Tuning a nanobody against a Hymenobacter colicin immunity domain-containing protein

The surface this nanobody covers on its target, a colicin immunity domain-containing protein from Hymenobacter, consists of a helical face and a neighbouring loop, with a mix of charged and nonpolar side chains. All structures and binding outcomes here come from computer prediction rather than measurement.

Target sequence: MNEANYRPIIEAYLGQQLSVDAYITAFMRQWKNDRDAQQPTSQQTTSDTLFARMMDRLFTSCDCYDENPEGPVGISESTLRDEVALFHPILWD

Starting nanobody: EVQLVESGGGLVQAGESLRLSCAASGSVSYIGLMGWYRQPPGKQREGVAAIRSDGTPNYAESVKGRFAISKANAKNTVYLQMNSLRPEDTAVYYCKVKRMGTAYWGQGTQVTVSS

Backbone model:
């Protein structure tokens, strides 16, 4: 899992260069590609790193996003954006 | 494609418990969210509880402290333990799974709580 592949996506979203739908599409595509690339022979520690765990969390937040959230099960775009914004300084200062 | 099979519904008396199960099969890699919705008679469907792939649960305020959601990753199965059931919990309960942004729904299982 390579930080250089995620940082531009996250920063473009936080900088208002991507819509929420474009962000989700780009993030989930990169996340899936990383998981698929790790399957065959990799004993990489990236799946156990802090970065990997944070990307897994952001992936599930993309799935939780609901344009019209009602009740406890979905999250709004503002909640999603706040979570991404919280993670950025932890990862990259 | 994801197939969902719900089980565990039924008729019980107020104060009793039920446990619902929802087993996911098919393309089950990359599931990020599993959860439960319910549709009371004559009302719109509402969210009850969900669990993220990392194990984080969320609950509707009306069920906090009475219901518990859990999952068995090896079985791709989500459970809803419903304790201290009330007549207002009567509804068709639906399992929902989200995979890569796509929602999949179960067929629904009836829960009826008599006074």
């Amino acid at each position: 899992m390579n930080e250089a592949n995620y940082r531009p996506i996250i920063e473009a979203y936080l900088g208002q260069q991507l819509s929420v739908d474009a962000y989700i599409t780009a993030f989930m595509r990169q996340w899936k590609n990383d998981r698929d690339a790790q399957q065959p022979t990799s004993q990489q520690t990236t799946s156990d790193t802090l970065f990997a765990r944070m990307m897994d969390r952001l992936f599930t937040s993309c799935d939780c996003y609901d344009e019209n959230p009602e009740g406890p099960v979905g999250i709004s775009e503002s909640t999603l954006r706040d979570e991404v914004a919280l993670f950025h300084p932890i990862l990259w200062d | 494609e994801v197939q969902l099979v719900e089980s565990g519904g039924g008729l019980v008396q107020a104060g009793e418990s039920l446990r619902l199960s929802c087993a996911a099969s098919g393309s089950v890699s990359y599931i990020g969210l599993m959860g439960w919705y319910r549709q009371p008679p004559g009302k719109q469907r509402e969210g009850v509880a969900a669990i993220r792939s990392d194990g984080t649960p969320n609950y509707a305020e009306s069920v906090k402290g009475r219901f518990a959601i859990s999952k068995a990753n090896a079985k791709n199965t989500v459970y809803l333990q419903m304790n201290s059931l009330r007549p207002e919990d009567t509804a068709v309960y639906y399992c929902k799974v989200k995979r890569m942004g796509t929602a999949y729904w179960g067929q629904g299982t009836q829960v009826t709580v008599s006074s």

Numbering runs sequentially along each chain, and residues belong to the binder unless marked as the target's. At the start, CDR1 lies against target W31, K32, R35 and C64, CDR2 reaches target R57 and T60, and CDR3 meets target M28, F59 and D63. The framework rests on target P72 and V73. Each candidate carries one or more swaps and is compared with the parent, the best design so far.

Is any binding penalty predicted from K98V? Yes, there is a penalty. In the parent, this CDR3 lysine hydrogen bonds to the backbone of target D63 and Y65. Valine is short and has no side-chain donor, which may explain the loss, although the candidate cannot be placed reliably on the target.

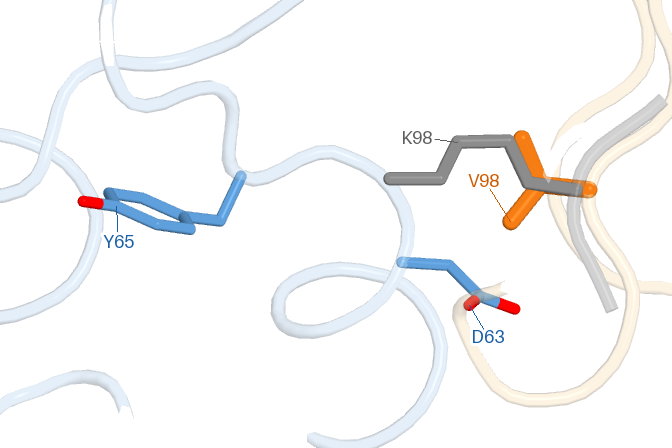
K98V is overlaid on the parent's pose near target D63 and Y65, with the old side chain gray, the new one orange and target residues blue. Only one of the repeated predictions is pictured each time, with dashes for its possible hydrogen bonds; only those that persist from model to model count as bonds in the text.

Would you keep the L33Y candidate or drop it? Drop it; predicted binding suffers. L33 in CDR1 rests against target C64. A larger, more polar tyrosine may fit that spot poorly, but the modelled complex is too uncertain to confirm this.

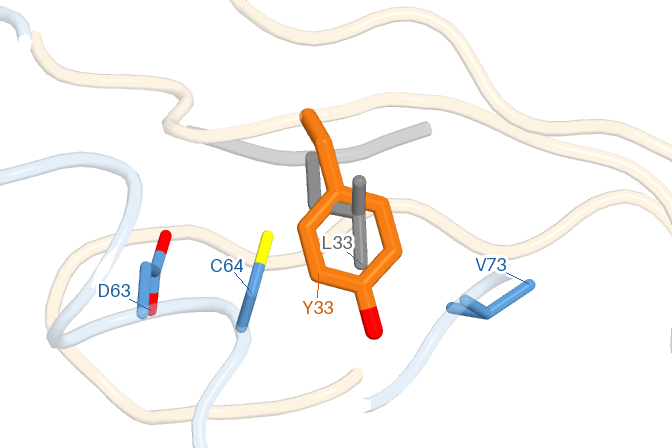
L33Y is shown with target D63, C64 and V73.

Should the I31D candidate bind worse than the parent? Yes, it is expected to bind worse. I31 in CDR1 only grazes target D63. Aspartate might bring an unwelcome negative charge near that acid, though no dependable pose supports the idea.

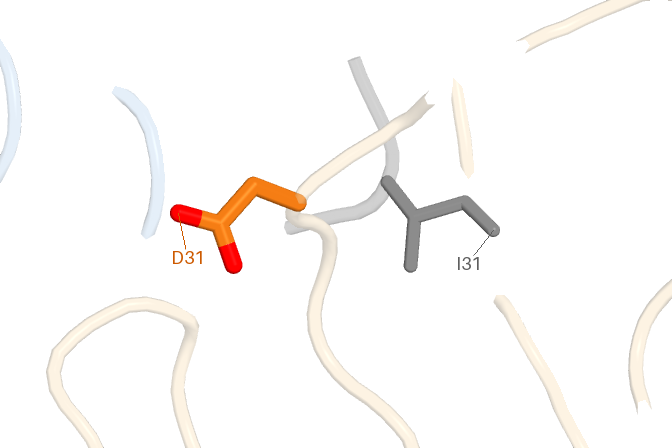
I31D is overlaid on the parent's pose, with no target residue close enough to draw.

If you order the R52Y candidate, can you expect better or worse binding? Neither; the prediction is about the same. R52 in CDR2 lies against target T60 and C64 and hydrogen bonds to target S61, but sits near the like charge of target R57. Tyrosine keeps the packing and sheds both the bond and the repulsion, which may cancel out. The L33 backbone also gains a bond to target D63. The parent stays.

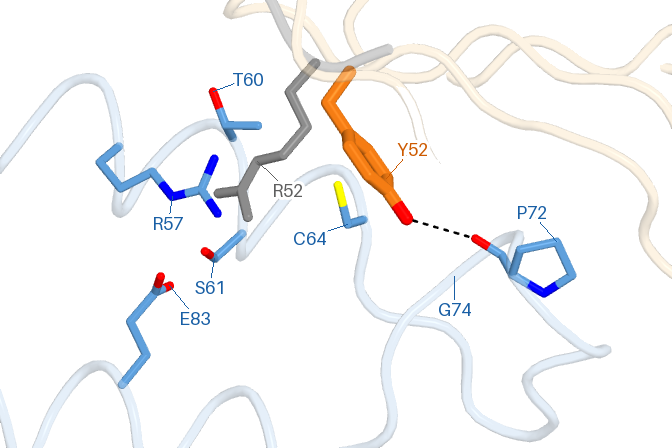
R52Y is shown among target residues including R57, T60, S61 and C64.

Does G101W carry a binding penalty? Yes, the prediction shows one. The backbone of this CDR3 glycine hydrogen bonds to target D63. A rigid, bulky tryptophan may disturb that arrangement, but where the candidate sits is unclear.

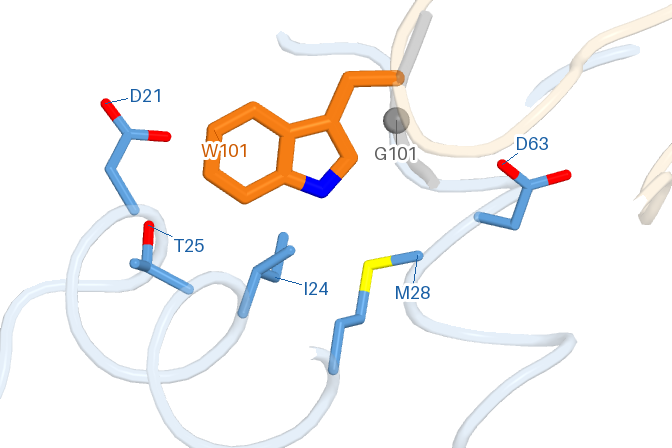
G101W is shown with target D21, I24, T25, M28 and D63.

Is Y30W+L33V+R99H one to keep or to drop? Drop it; modelled binding weakens. In the parent, Y30 of CDR1 lies against target W31, K32 and R35 and hydrogen bonds to target D36. L33 meets target C64, and R99 of CDR3 brushes target D63. With the swaps made together and no trustworthy pose, none can be singled out.

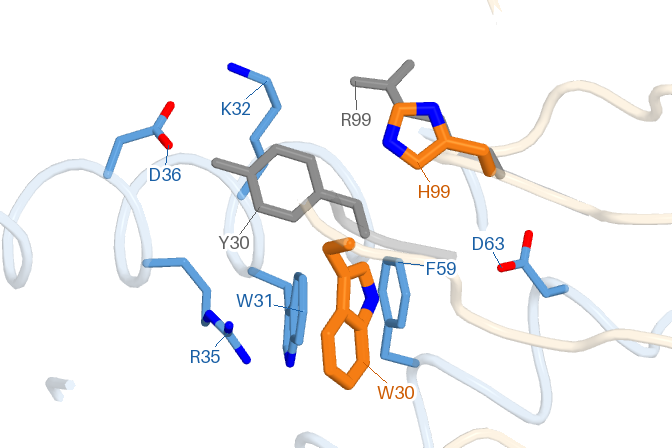
Y30W and R99H are overlaid on the parent's pose near target W31, K32, R35, D36, F59 and D63.

Would you expect V28T to bind worse than the parent? No, it is predicted to bind better, and it becomes the parent. Neither valine nor the similarly shaped, more polar threonine makes lasting target contact at this CDR1 position, so the effect is probably indirect. Y30 gains packing against target D36, while L33 gains contact with target V73 and a backbone hydrogen bond to target D63. Meanwhile R52 loses its bond to target S61, and D54 its salt bridge with target R57.

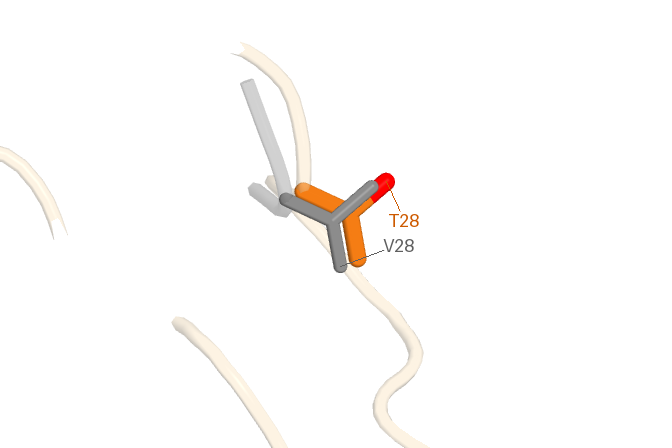
V28T is shown with the old binder laid onto the new pose and no target residue near enough to draw.

If you order R52Y on this new parent, how should it bind by comparison? Worse; predicted binding drops. Arginine contacts target T60 and C64, whereas tyrosine retains only the latter, and L33 loses its hold on target V73. These losses seem to outweigh relief from the charge of target R57 and a new hydrogen bond from N58 to the backbone of target P72. The same swap can fare differently in a different parent.

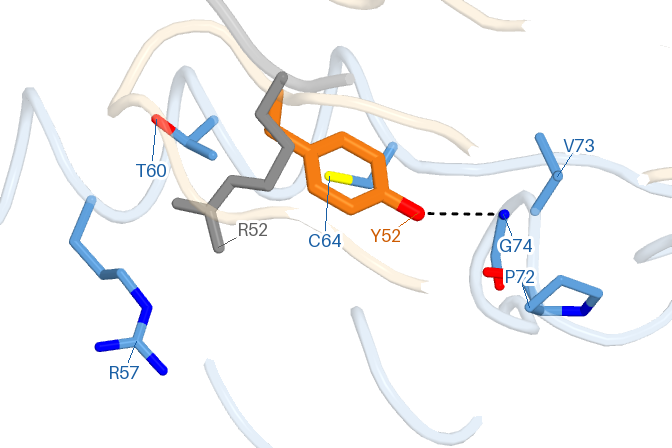
R52Y is shown with target R57, T60, C64, P72, V73 and G74.

Is there any binding cost to Y30N+Y59Q+G101A? Yes, a large predicted cost. Y30 spans target W31, K32, R35 and D36 in the parent, while Y59 in CDR2 merely skims target P72 and G101 skims target M28. Losing the broad ring of Y30 is a plausible cause, but that swap is not isolated and the candidate has no reliable pose.

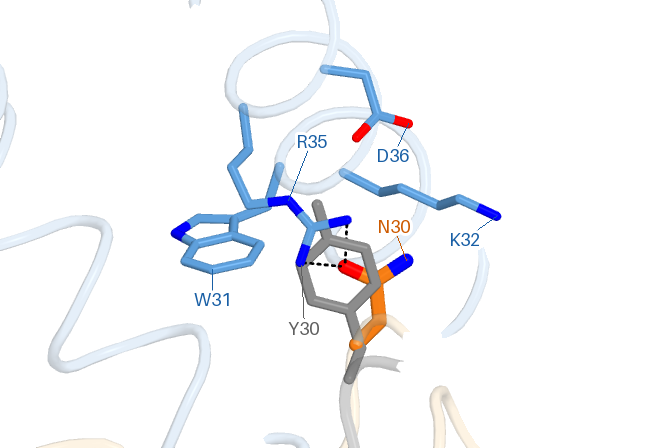
Y30N is shown with target W31, K32, R35 and D36.

Would you keep G32S or let it go? Keep it; predicted binding improves, making this the parent. The CDR1 glycine hardly meets target D63, whereas serine fits against target T60 and D63 and hydrogen bonds to the latter. A small hydroxyl seems well suited to this polar patch. Elsewhere, R52 regains its bond to target S61 and adds contact with target I75 and a salt bridge with target E83, while Y30 lets go of target K32 and D36.

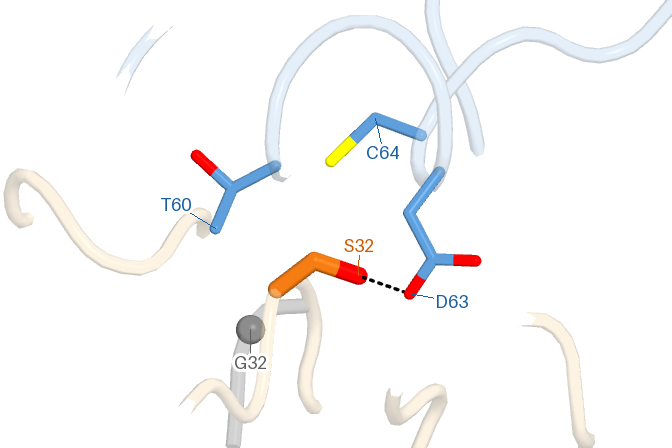
G32S is shown near target T60, D63 and C64, with the old binder laid onto the new pose.

Should K96Y bind the target worse than the parent does? No, the prediction is better, and the swap carries forward. At the base of CDR3, lysine has only glancing contact with target V73. Tyrosine settles against it, and an aromatic ring probably suits that nonpolar side chain better than a charged one does.

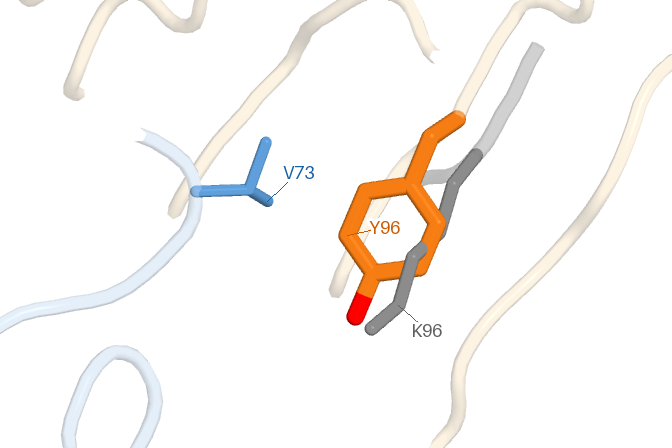
K96Y is shown beside target V73.

Before ordering M100F, would you expect better or worse binding? Worse; computed binding falls. Methionine and phenylalanine at this CDR3 position both contact target W31, R35 and F59, and both keep a backbone hydrogen bond to target D63. The contacts do not explain the drop.

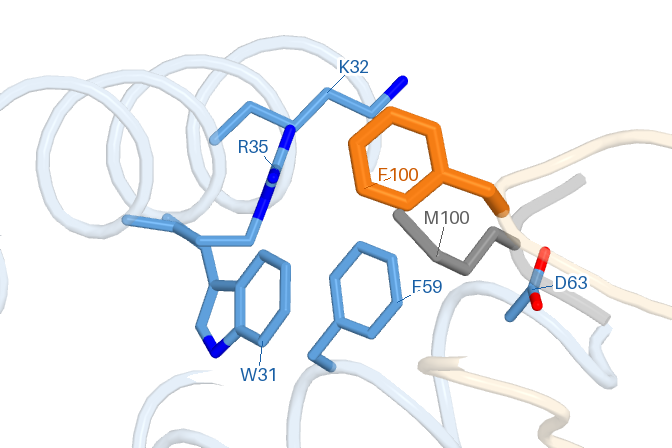
M100F is shown with target W31, K32, R35, F59 and D63.

Is any penalty predicted for D54Y? None, and no bonus either, so the parent stays. This CDR2 aspartate again has its salt bridge with target R57 in the parent, and tyrosine replaces that with packing against target R57 and T60, apparently an even trade. R52 also picks up target C64, while R99 and M100 lose their contacts with target R35.

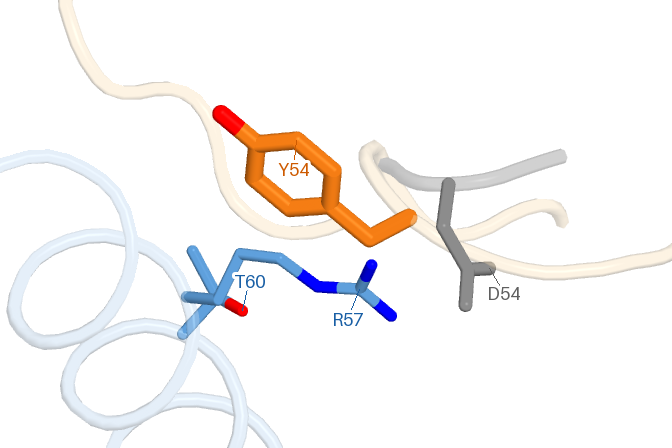
D54Y is shown with target R57 and T60.

Would you keep or drop N58Q? Either way; predicted binding is about level, and the parent is retained. N58 in CDR2 leans on target P72 and hydrogen bonds to its backbone. The longer glutamine does both and also bonds to the backbone of target G74, yet that brings no evident gain.

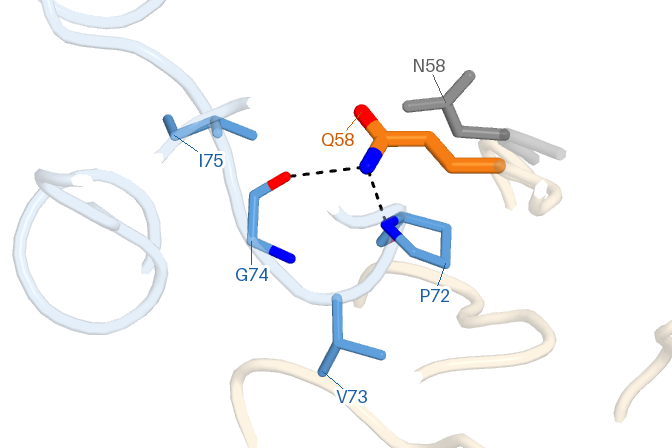
N58Q is shown with target P72, V73, G74 and I75.

Is G101H likely to bind worse than the parent? Yes, it is modelled as worse. Histidine keeps the backbone bond that glycine makes to target D63 and adds contact with target M28. However, K98 stops packing against target D63 and M100 against target R35. Those losses may outweigh the gain, even though R99 no longer sits near the like charge of target R35.

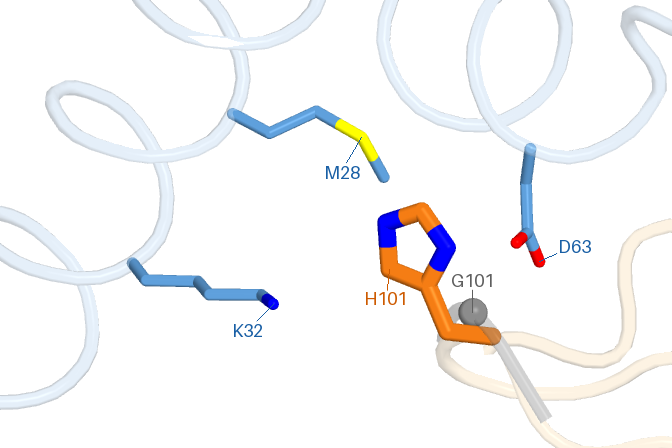
G101H is shown with target M28, K32 and D63.

If you order N58W, does it promise better or worse binding? Far worse, by the prediction. Tryptophan spreads over target G71, P72 and V73 but gives up asparagine's hydrogen bond to the backbone of target P72. Since glutamine is tolerated, this loop edge seems to prefer an amide partner to a bulky ring.

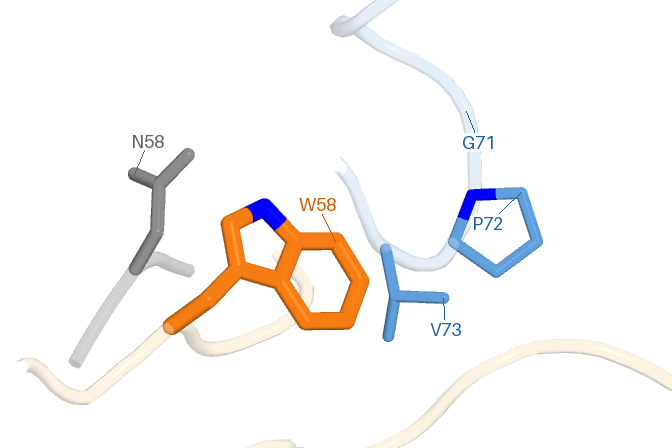
N58W is shown with target G71, P72 and V73.

Does R52Y+M100F+G101R bring any binding penalty? None; it brings a predicted bonus, and all three swaps are kept. Y52 gives up arginine's links to target S61 and E83, lies against target T60, C64 and I75, and hydrogen bonds to the backbone of target P72 and G74. F100 exchanges target W31 and R35 for target K32, keeping target F59 and its backbone bond to target D63.

R101 retains glycine's backbone bond, stretches along target M28, D63 and Y65, and hydrogen bonds to the backbone of target C62, D63 and Y65. Arginine's donors plausibly suit the exposed carbonyls at this helix end, and it may take over from K98, which loses its contacts with target D63. Neither R52Y nor M100F helps when tried alone, but G101R is never tested alone, so the credit belongs to the combination.

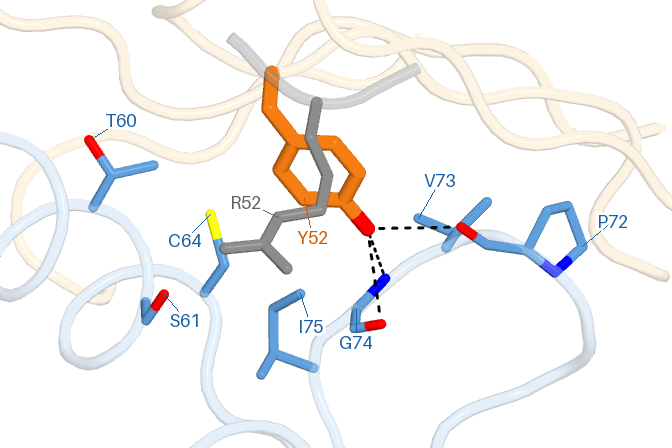
R52Y is shown among target residues including T60, C64, P72, G74 and I75.

This candidate is the best overall. It carries V28T+G32S+R52Y+K96Y+M100F+G101R and is predicted to bind far better than the start, with a confidently modelled interface.

Final nanobody: EVQLVESGGGLVQAGESLRLSCAASGSTSYISLMGWYRQPPGKQREGVAAIYSDGTPNYAESVKGRFAISKANAKNTVYLQMNSLRPEDTAVYYCYVKRFRTAYWGQGTQVTVSS

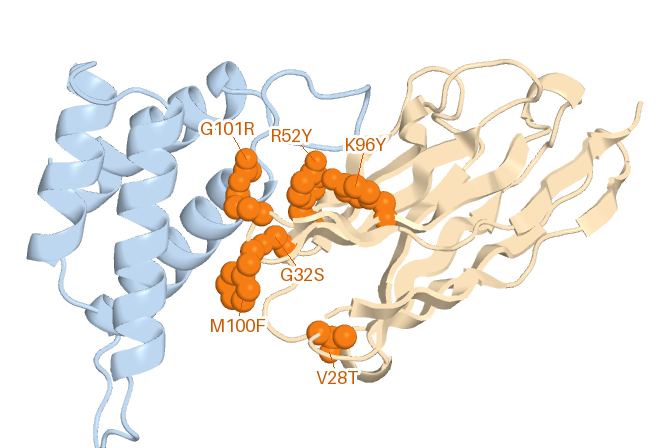
The final complex shows the target in pale blue and the binder in pale orange, with side chains that differ from the start as orange spheres.

The predictions favor a binder that surrounds target D63 and the nearby backbone with hydrogen-bond partners: a small serine at binder position 32, the backbone at 100 and 101, and arginine at 101 in company with Y52 and F100. They also favor nonpolar cover for target C64 and V73, supplied by L33, Y37, A50, Y52 and Y96, and an amide at 58 for the backbone of target P72. At the edges, the favored design keeps Y30 against target W31 and R35 and has threonine at 28, while position 54 accepts aspartate or tyrosine beside target R57.

The predictions argue strongly against tryptophan at 58, and also against tryptophan or histidine at 101, tyrosine at 33, aspartate at 31, valine at 98 and both combinations that replace Y30. Added contacts alone do not ensure better predicted binding, and swaps at 52 and 100 are best judged alongside the rest of the design.